Scientist: The target is a GCN5-like N-acetyltransferase from Lactobacillales.

Target sequence: MQLKVNATNWQRSAAFAVRMQVFVRERGLALQDEFDDQDNDGTIYAVIYHNDEPVATGRFKQLDATTMRPGRIATLASQRGNGLGAKIIIALEQVGRQHGCTQSVIHSELTAQGFYAKLGYQPSGEPFSEDGVPCILLTKQLTPVID

Starting nanobody: QVQLQESGGGLVQAGGSLRLSCAASGNISSINGFGWYRQAPGKERELVASISSGGLTYYADSVKGRFTISRDNAKNTVYLQMNSLKPEDTAVYYCAAIVADDVADPDVSGRGIRYWGQGTQVTVSS

Predicted starting complex, target first:
């Protein structure tokens, strides 16, 4: 498997193929809710390729000079359970470090908290409801120059 | 794939208590959390309580202080202790096991894949 991180049109197309399958087809999200204005020409995506096919992705977003927010993390059903989402998040954190970020924040569904805890994320505040979905804010301090 | 079996439902008088159980089997190592949902006749299914693998809990306002969700990881079982029951708690109660796709998407109100049980009826008489 090969992980690539860039903002090219072919990378964005690959990220969208994975997100279309996972969020729209499997989970039933409306197209206009899944694909938003943060998907633009400068947006950085991480994508894992298996035999030249995209199988996992994530989107980089910088909230301010020191804070990043990984989003749109998805793995094709056939490739789940292989730690690909973790590899995607780690790659996006490295992009954040290169962009001067010292903190990563995630607005997580509550039941996914355990996954992010293994990556060093900690709860920030109490659980809350968002559109009927229990959520938790998670944060991680990024140390510079992580190998 | 995950299979869920609810138990503990029944008929109870207002002010009474019930404890629901939900036993999980199959690919249980993939489970990231559990939820209890309920559906009254003519209403949409609603979240009652949720618990993460790290033990963090959430409760709907309508049940807060009366219901307690808990899990026993050794038995792969989740419980809902329901106290001070009211007639408006009458519903079919469903257990859900939540399997995250390695990572949940924080920018979308998407959820992990949910596997559902068959439901158990709770009826609270006045």
């Amino acid at each position: 498997m090969q992980l690539k991180v860039n903002a090219t049109n072919w990378q964005r197309s690959a990220a969208f193929a994975v997100r279309m399958q996972v969020f729209v087809r499997e989970r039933g999200l409306a197209l206009q809710d899944e694909f938003d204005d943060q998907d633009n020409d400068g947006t950085i995506y991480a994508v894992i390729y298996h035999n030249d096919e995209p199988v996992a992705t994530g989107r980089f977003k910088q909230l301010d000079a020191t804070t990043m927010r990984p989003g749109r993390i998805a793995t094709l059903a056939s490739q789940r359970g292989n730690g690909l989402g973790a590899k995607i998040i780690i790659a996006l954190e490295q992009v954040g470090r290169q962009h001067g970020c010292t903190q990563s924040v995630i607005h997580s569904e509550l039941t996914a908290q355990g996954f992010y805890a293994k990556l060093g994320y900690q709860p920030s505040g109490e659980p809350f409801s968002e559109d009927g979905v229990p959520c938790i804010l998670l944060t991680k301090q990024l140390t510079p120059v992580i190998d | 794939q995950v299979q869920l079996q609810e138990s503990g439902g029944g008929l109870v008088q207002a002010g009474g208590s019930l404890r629901l159980s939900c036993a999980a089997s199959g690919n249980i190592s993939s489970i990231n959390g559990f939820g209890w949902y309920r559906q009254a006749p003519g209403k949409e299914r609603e979240l009652v309580a949720s618990i993460s693998s790290g033990g963090l809990t959430y409760y709907a306002d309508s049940v807060k202080g009366r219901f307690t969700i808990s899990r026993d990881n050794a038995k792969n079982t989740v419980y809902l202790q329901m106290n001070s029951l009211k007639p408006e708690d009458t519903a079919v109660y469903y257990c859900a096991a939540i399997v995250a796709d390695d990572v949940a998407d924080p920018d979308v109100s998407g959820r992990g894949i949910r596997y559902w049980g068959q439901g158990t009826q709770v009826t609270v008489s006045s």

All structures and binding effects here are model predictions, so experiments might show something different.

Numbering sequentially along each chain, what does binder Ile51 to Trp do in CDR2?

Colleague: Predicted affinity falls. Neither this design nor the starting nanobody can be placed reliably on the target, so contacts offer no explanation. The starting sequence remains the parent, the best design so far.

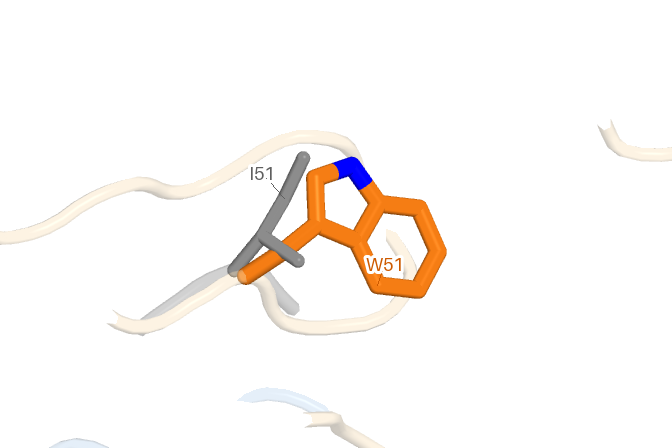
Ile51 to Trp, with the old binder overlaid on the new pose, the old side chain gray and the new orange; target residues, blue elsewhere, are too distant to appear. In every panel, a dashed line is a polar contact in that particular model; the text counts only contacts that most of the models share.

Scientist: What about Gly54 to Leu in the same loop?

Colleague: Predicted affinity rises, and this becomes the parent. The binder now has a well-defined pose, with Leu54 against Gln113 on a target helix. Leucine probably supplies packing surface that glycine lacks.

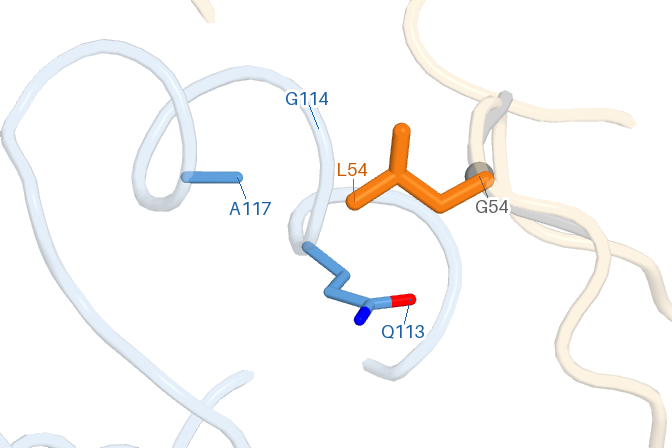
Gly54 to Leu, with target Gln113, Gly114 and Ala117.

Scientist: And Ile98 to Leu in CDR3?

Colleague: It is predicted to be tolerated, without a clear gain. Isoleucine rests on target Thr111, while leucine also reaches Ala112, and the backbone of binder Arg111 gains a hydrogen bond to target Arg27. The two similar side chains seem to do much the same job, and Ile98 stays.

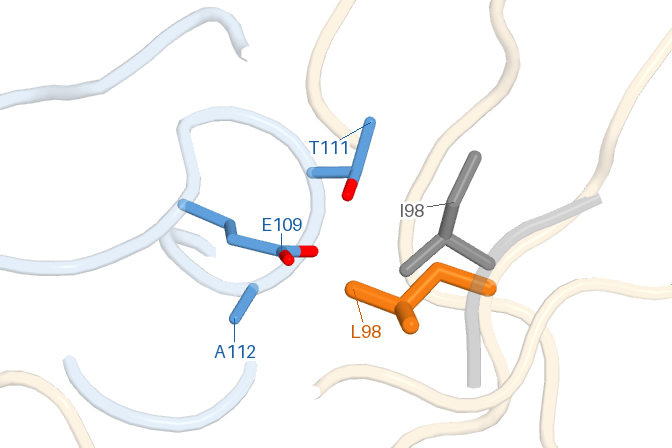
Ile98 to Leu, with target Glu109, Thr111 and Ala112.

Scientist: How does Asp101 to Asn, also in CDR3, fare?

Colleague: Predicted affinity is essentially unchanged. Neither residue makes a consistent target contact in these designs, which may be why removing the charge matters little. The parent keeps Asp101.

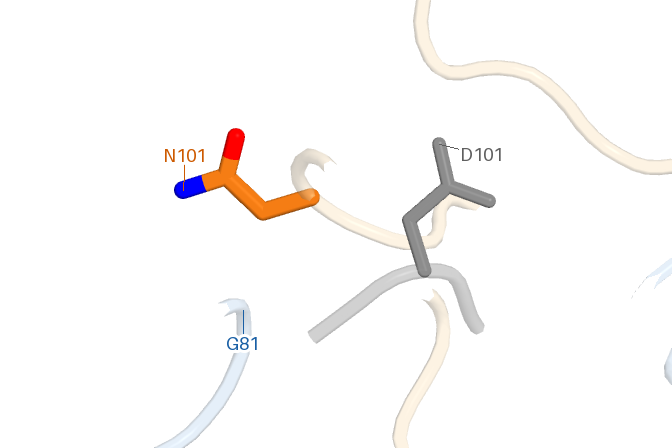
Asp101 to Asn near target Gly81, with the old binder overlaid on the new pose.

Scientist: What happens with Ala104 to Met in that loop?

Colleague: It is expected to enhance affinity and is carried forward. Alanine only grazes target Ile73, Ala74 and Tyr116. Methionine packs against Ile73, Phe115 and Tyr116 and forms a backbone hydrogen bond with Ile73, so its long, flexible side chain appears to fill a hydrophobic pocket. Binder Ala100 and Val103 also settle against target Phe115 and Phe23, respectively, and binder Asp107 gains a salt bridge to target Lys61.

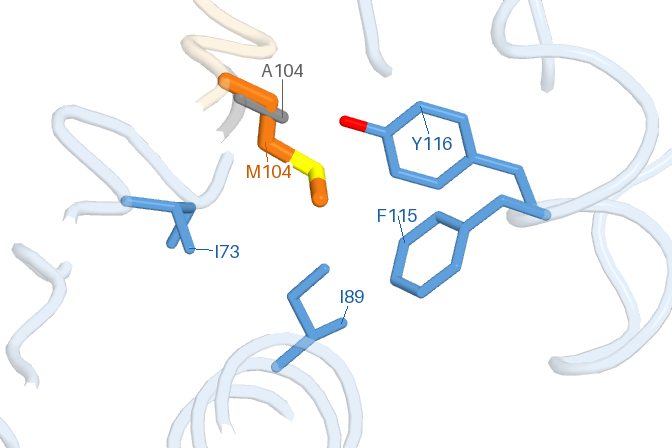
Ala104 to Met, with target Ile73, Ile89, Phe115 and Tyr116.

Scientist: Suppose Asn32 to Asp in CDR1 comes with Gly112 to Tyr in CDR3?

Colleague: The pair is predicted to stabilize the complex, and both enter the parent. Binder residue 32 only brushes the target in either form. Gly112 offers a backbone hydrogen bond to target Glu109, whereas Tyr112 lies against target Glu109 and Ala112 and hydrogen-bonds to Tyr116. Binder Asp101 also gains hydrogen bonds to the backbone of target Leu84 and Gly85. The tyrosine's contacts are suggestive, but this design cannot separate the two mutations.

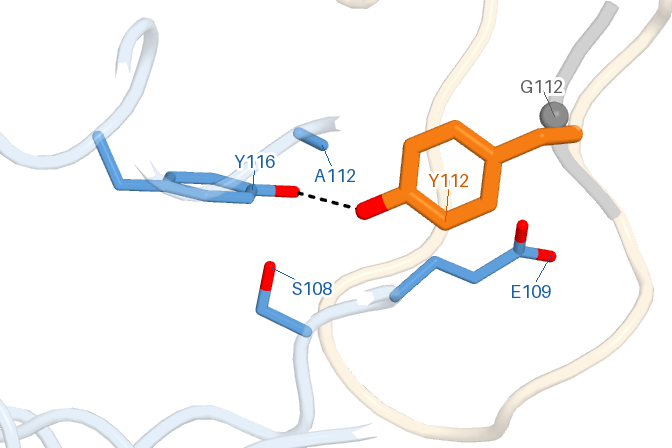
Gly112 to Tyr, with target Ser108, Glu109, Ala112 and Tyr116.

Scientist: What about Pro106 to Phe with Asp107 to Tyr, both in CDR3?

Colleague: Predicted affinity falls sharply, so neither is kept. In the parent, Pro106 nestles among target Pro70, Gly71, Ile73, Ile106 and Tyr116, while Asp107 forms salt bridges with target Arg59, Lys61 and Arg69. The variant has no reliable pose. Crowding by the aromatic rings, loss of the negative charge, or both could be responsible.

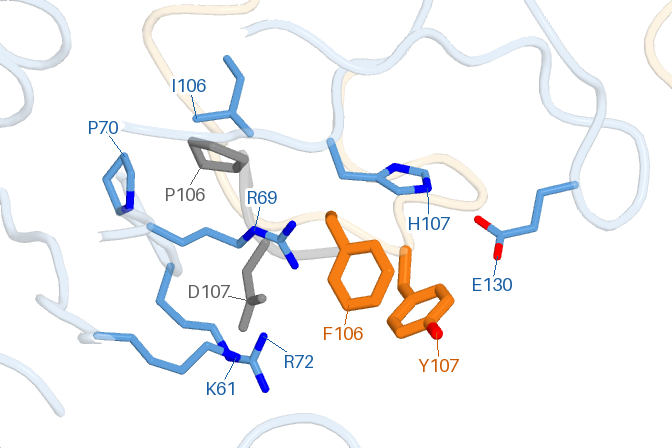
Pro106 to Phe and Asp107 to Tyr overlaid on the parent's pose, with target residues including Lys61, Arg69, Pro70 and Ile106.

Scientist: And Asn27 to Glu in CDR1 with Asp105 to Asn in CDR3?

Colleague: That is expected to reduce affinity, and the parent stands. Binder residue 27 has little or no contact either way. Asn105 keeps the hydrogen bond to the backbone of target Arg72 but loses the salt bridge. Binder Asp107 pairs with Arg72 instead, giving up target Lys61 and Arg69. This basic patch seems to favor having both aspartates, although Glu27 may contribute to the loss.

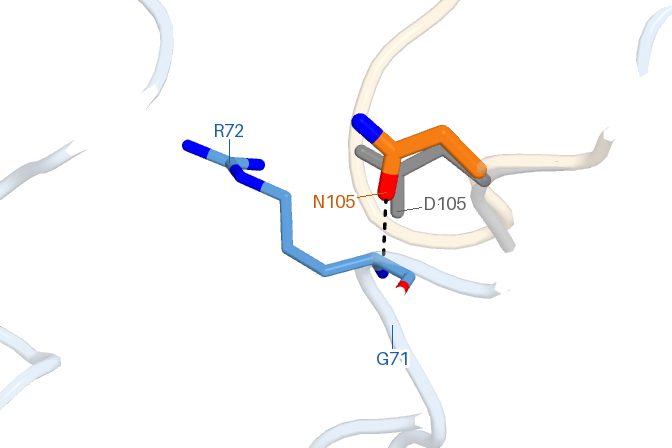
Asp105 to Asn, with target Gly71 and Arg72.

Scientist: What does Arg114 to Tyr do at the end of CDR3?

Colleague: It is predicted to be advantageous and joins the parent. Arginine's salt bridge with target Glu109 gives way to hydrogen bonds with Glu109 and Thr111, plus packing against Thr111. Binder Ser52 trades its contact with that threonine for a hydrogen bond to target Gln113, and binder Tyr58 meets target Phe128 and Ser129. Together these apparently outweigh the lost charge pair.

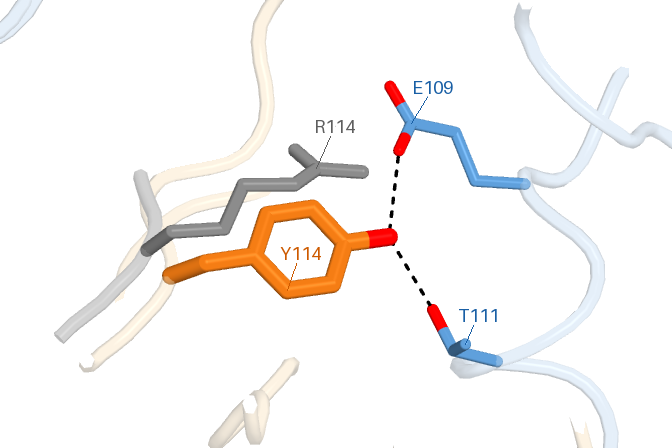
Arg114 to Tyr, with target Glu109 and Thr111.

Scientist: How about Gly33 to Asp in CDR1?

Colleague: It is predicted to be severely damaging and is dropped. Glycine makes a backbone-to-backbone hydrogen bond with target Thr111. Aspartate loses this, despite touching Thr111 and Ala112 and bonding to the Gly114 backbone. Binder Ser52, Leu54 and Tyr58 lose contacts too, suggesting that making room for a side chain shifts CDR2.

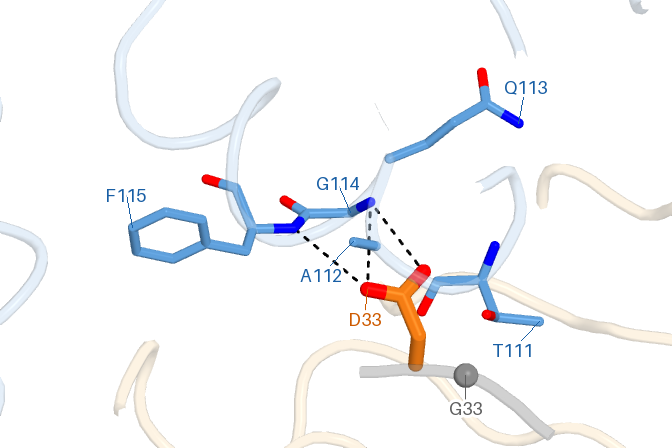
Gly33 to Asp, with target Thr111 through Phe115.

Scientist: What comes of Val103 to Ala with Pro106 to Gly in CDR3?

Colleague: They are predicted to destabilize the complex, so the parent is retained. Valine packs against target Val22 and Phe23, which alanine scarcely reaches. Gly106 keeps the backbone bond to target His107 and adds others to Arg69 and Pro70, but the proline's packing disappears. Less buried surface and a floppier loop are plausible costs.

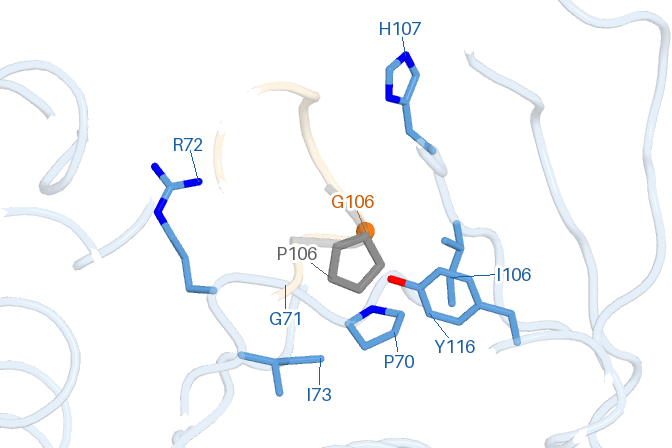
Pro106 to Gly, with target residues including Pro70, Ile73, His107 and Tyr116.

Scientist: And Gly33 to Ser in CDR1?

Colleague: Predicted affinity falls steeply, and Gly33 stays. Serine hydrogen-bonds to the backbone of target Thr111, but the direct bond between backbones is gone, along with the same CDR2 contacts lost with aspartate. Since even a small neutral residue is costly, the problem is probably space or backbone geometry more than charge.

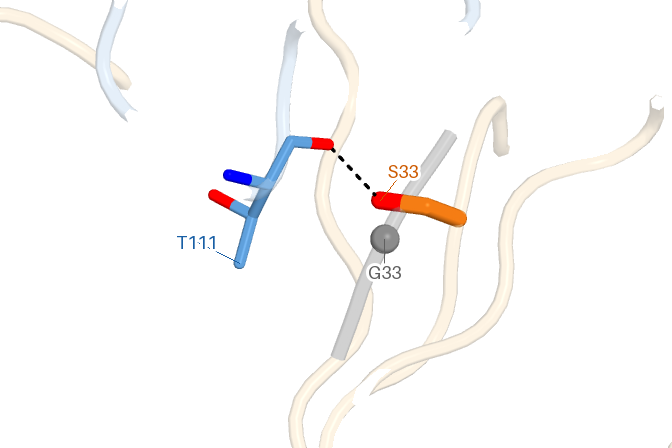
Gly33 to Ser, with target Thr111.

Scientist: What about Val103 to Ile with Pro106 to Met in CDR3?

Colleague: This design is expected to reduce affinity greatly and is set aside. The contacts explain little. Ile103 keeps target Val22 and Phe23 and adds Arg80, while Met106 retains most of proline's partners and reaches target Ile89. Binder Asp105 and Asp107 lose some packing. Proline's ring may hold the loop in shape, but its effect is not isolated.

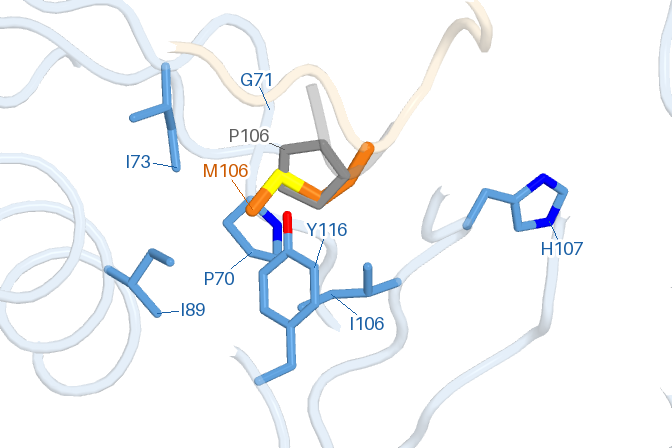
Pro106 to Met, with target residues including Pro70, Ile73, Ile89 and Tyr116.

Scientist: How do Val108 to Arg and Gly110 to Ile fare together in CDR3?

Colleague: They are predicted to be damaging, and neither is adopted. Binder residue 108 makes only glancing contact either way. The Gly110 backbone hydrogen-bonds to target Arg27 and Glu109, whereas Ile110 keeps only Arg27, and binder Ser52 and Tyr58 lose contacts. A branched residue may distort the loop, or the new arginine may be unwelcome near target Arg72.

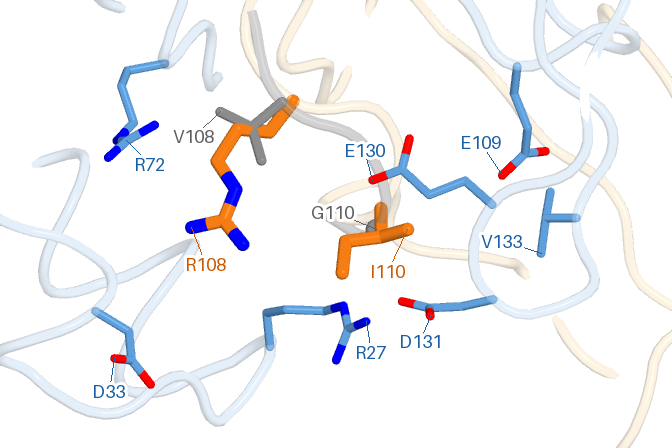
Val108 to Arg and Gly110 to Ile, with target residues including Arg27, Asp33, Arg72 and Glu109.

Scientist: What does Asp32 to Glu do in CDR1?

Colleague: Predicted affinity falls, so Asp32 remains. Both residues lie against target Phe115, and the longer glutamate adds a hydrogen bond to its backbone and a salt bridge with target Lys118. These favorable-looking contacts do not explain the loss.

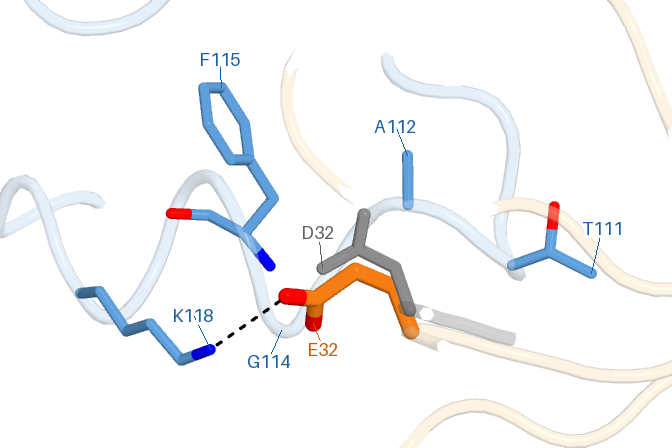
Asp32 to Glu, with target residues including Phe115 and Lys118.

Scientist: And Leu54 to Met in CDR2?

Colleague: The swap is predicted to be tolerated, with no real change. Both side chains cover target Gln113 and Gly114, so either flexible or branched nonpolar bulk seems to serve. The parent keeps leucine.

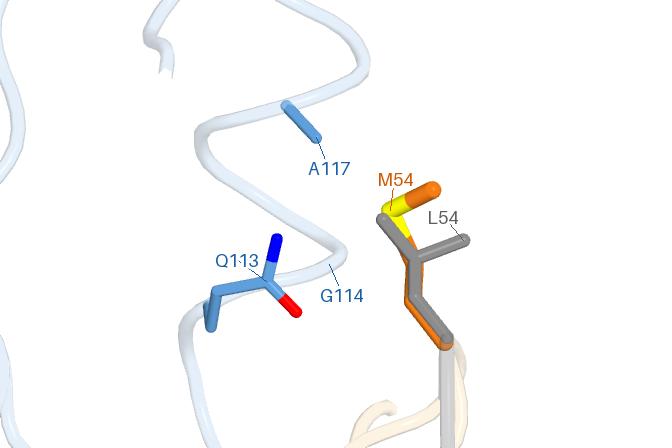
Leu54 to Met, with target Gln113, Gly114 and Ala117.

Scientist: What about Tyr112 to Phe in CDR3?

Colleague: Removing the hydroxyl is expected to reduce affinity, and Tyr112 stays. Phenylalanine preserves the packing against target Glu109 and Ala112 and the backbone bond to Arg27, but cannot hydrogen-bond to Tyr116. Binder Ser52 also loses target Gln113, and binder Tyr58 loses target Phe128 and Ser129. The hydroxyl probably helps seat the binder.

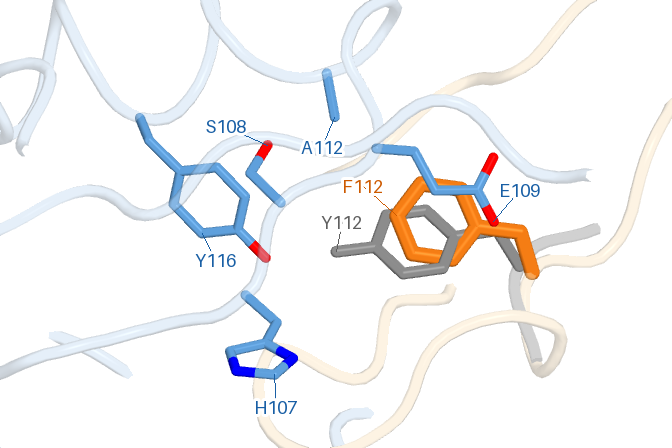
Tyr112 to Phe, with target residues including Glu109, Ala112 and Tyr116.

Scientist: And Thr57 to Ile in CDR2 with Asp107 to Ser in CDR3?

Colleague: The pair is predicted to destabilize the complex and is not kept. Binder residue 57 stays at the fringe of the interface. Ser107 still touches target Arg69 but has no salt bridges to Arg59, Lys61 or Arg69, and binder Ser52 and Tyr58 lose contacts. The missing charge is a plausible cause, though Ile57 may share responsibility.

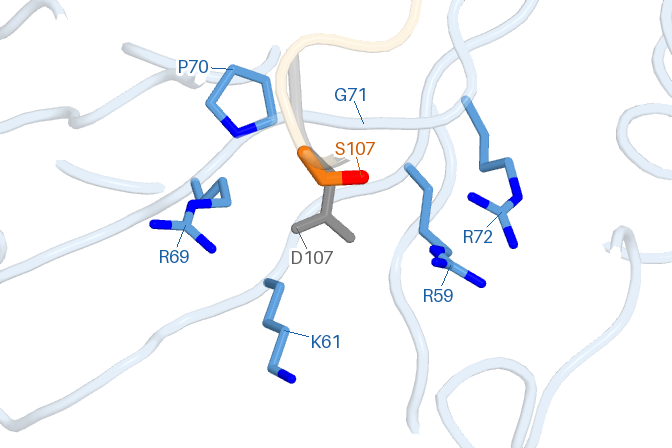
Asp107 to Ser, with target residues including Arg59, Lys61 and Arg69.

Scientist: Which design is best overall?

Colleague: The one combining Asn32 to Asp, Gly54 to Leu, Ala104 to Met, Gly112 to Tyr and Arg114 to Tyr. Its predicted affinity is far above that of the start, and its interface is modelled with confidence.

Final sequence: QVQLQESGGGLVQAGGSLRLSCAASGNISSIDGFGWYRQAPGKERELVASISSLGLTYYADSVKGRFTISRDNAKNTVYLQMNSLKPEDTAVYYCAAIVADDVMDPDVSGRYIYYWGQGTQVTVSS

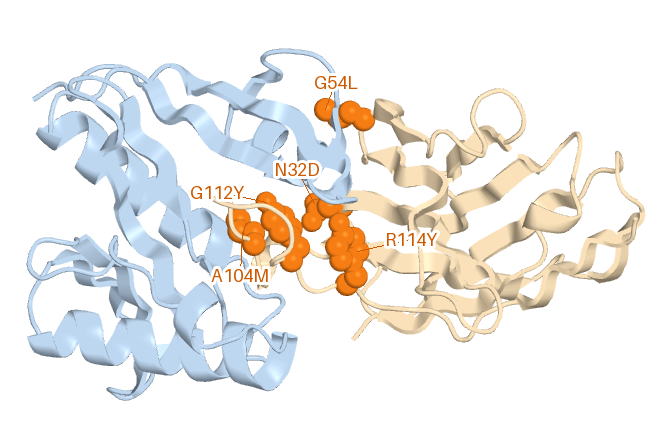
The final complex, with the target pale blue, the binder pale orange and side chains that differ from the start as orange spheres.

Scientist: So what does this target want from a binder?

Colleague: The predictions favor an interface carried mainly by CDR3, with nonpolar and acidic residues interleaved. Binder Met104 supplies a long hydrophobic side chain for the pocket formed by target Ile73, Ile89, Phe115 and Tyr116, with binder Val103 and Pro106 packing nearby. Binder Asp105 and Asp107 complement the basic patch of target Arg59, Lys61, Arg69 and Arg72. Tyrosines at binder positions 112 and 114 combine packing with hydrogen bonds around target Glu109, Thr111 and Tyr116.

Outside CDR3, they favor glycine at binder position 33, allowing a backbone bond to target Thr111, and leucine or methionine at binder position 54 against the target helix.

They disfavor a side chain at binder position 33, a longer acid at 32 and loss of the hydroxyl at 112. Replacing binder Pro106 or Gly110, or neutralizing Asp105 or Asp107, also looks best avoided, although that evidence comes only from paired mutations.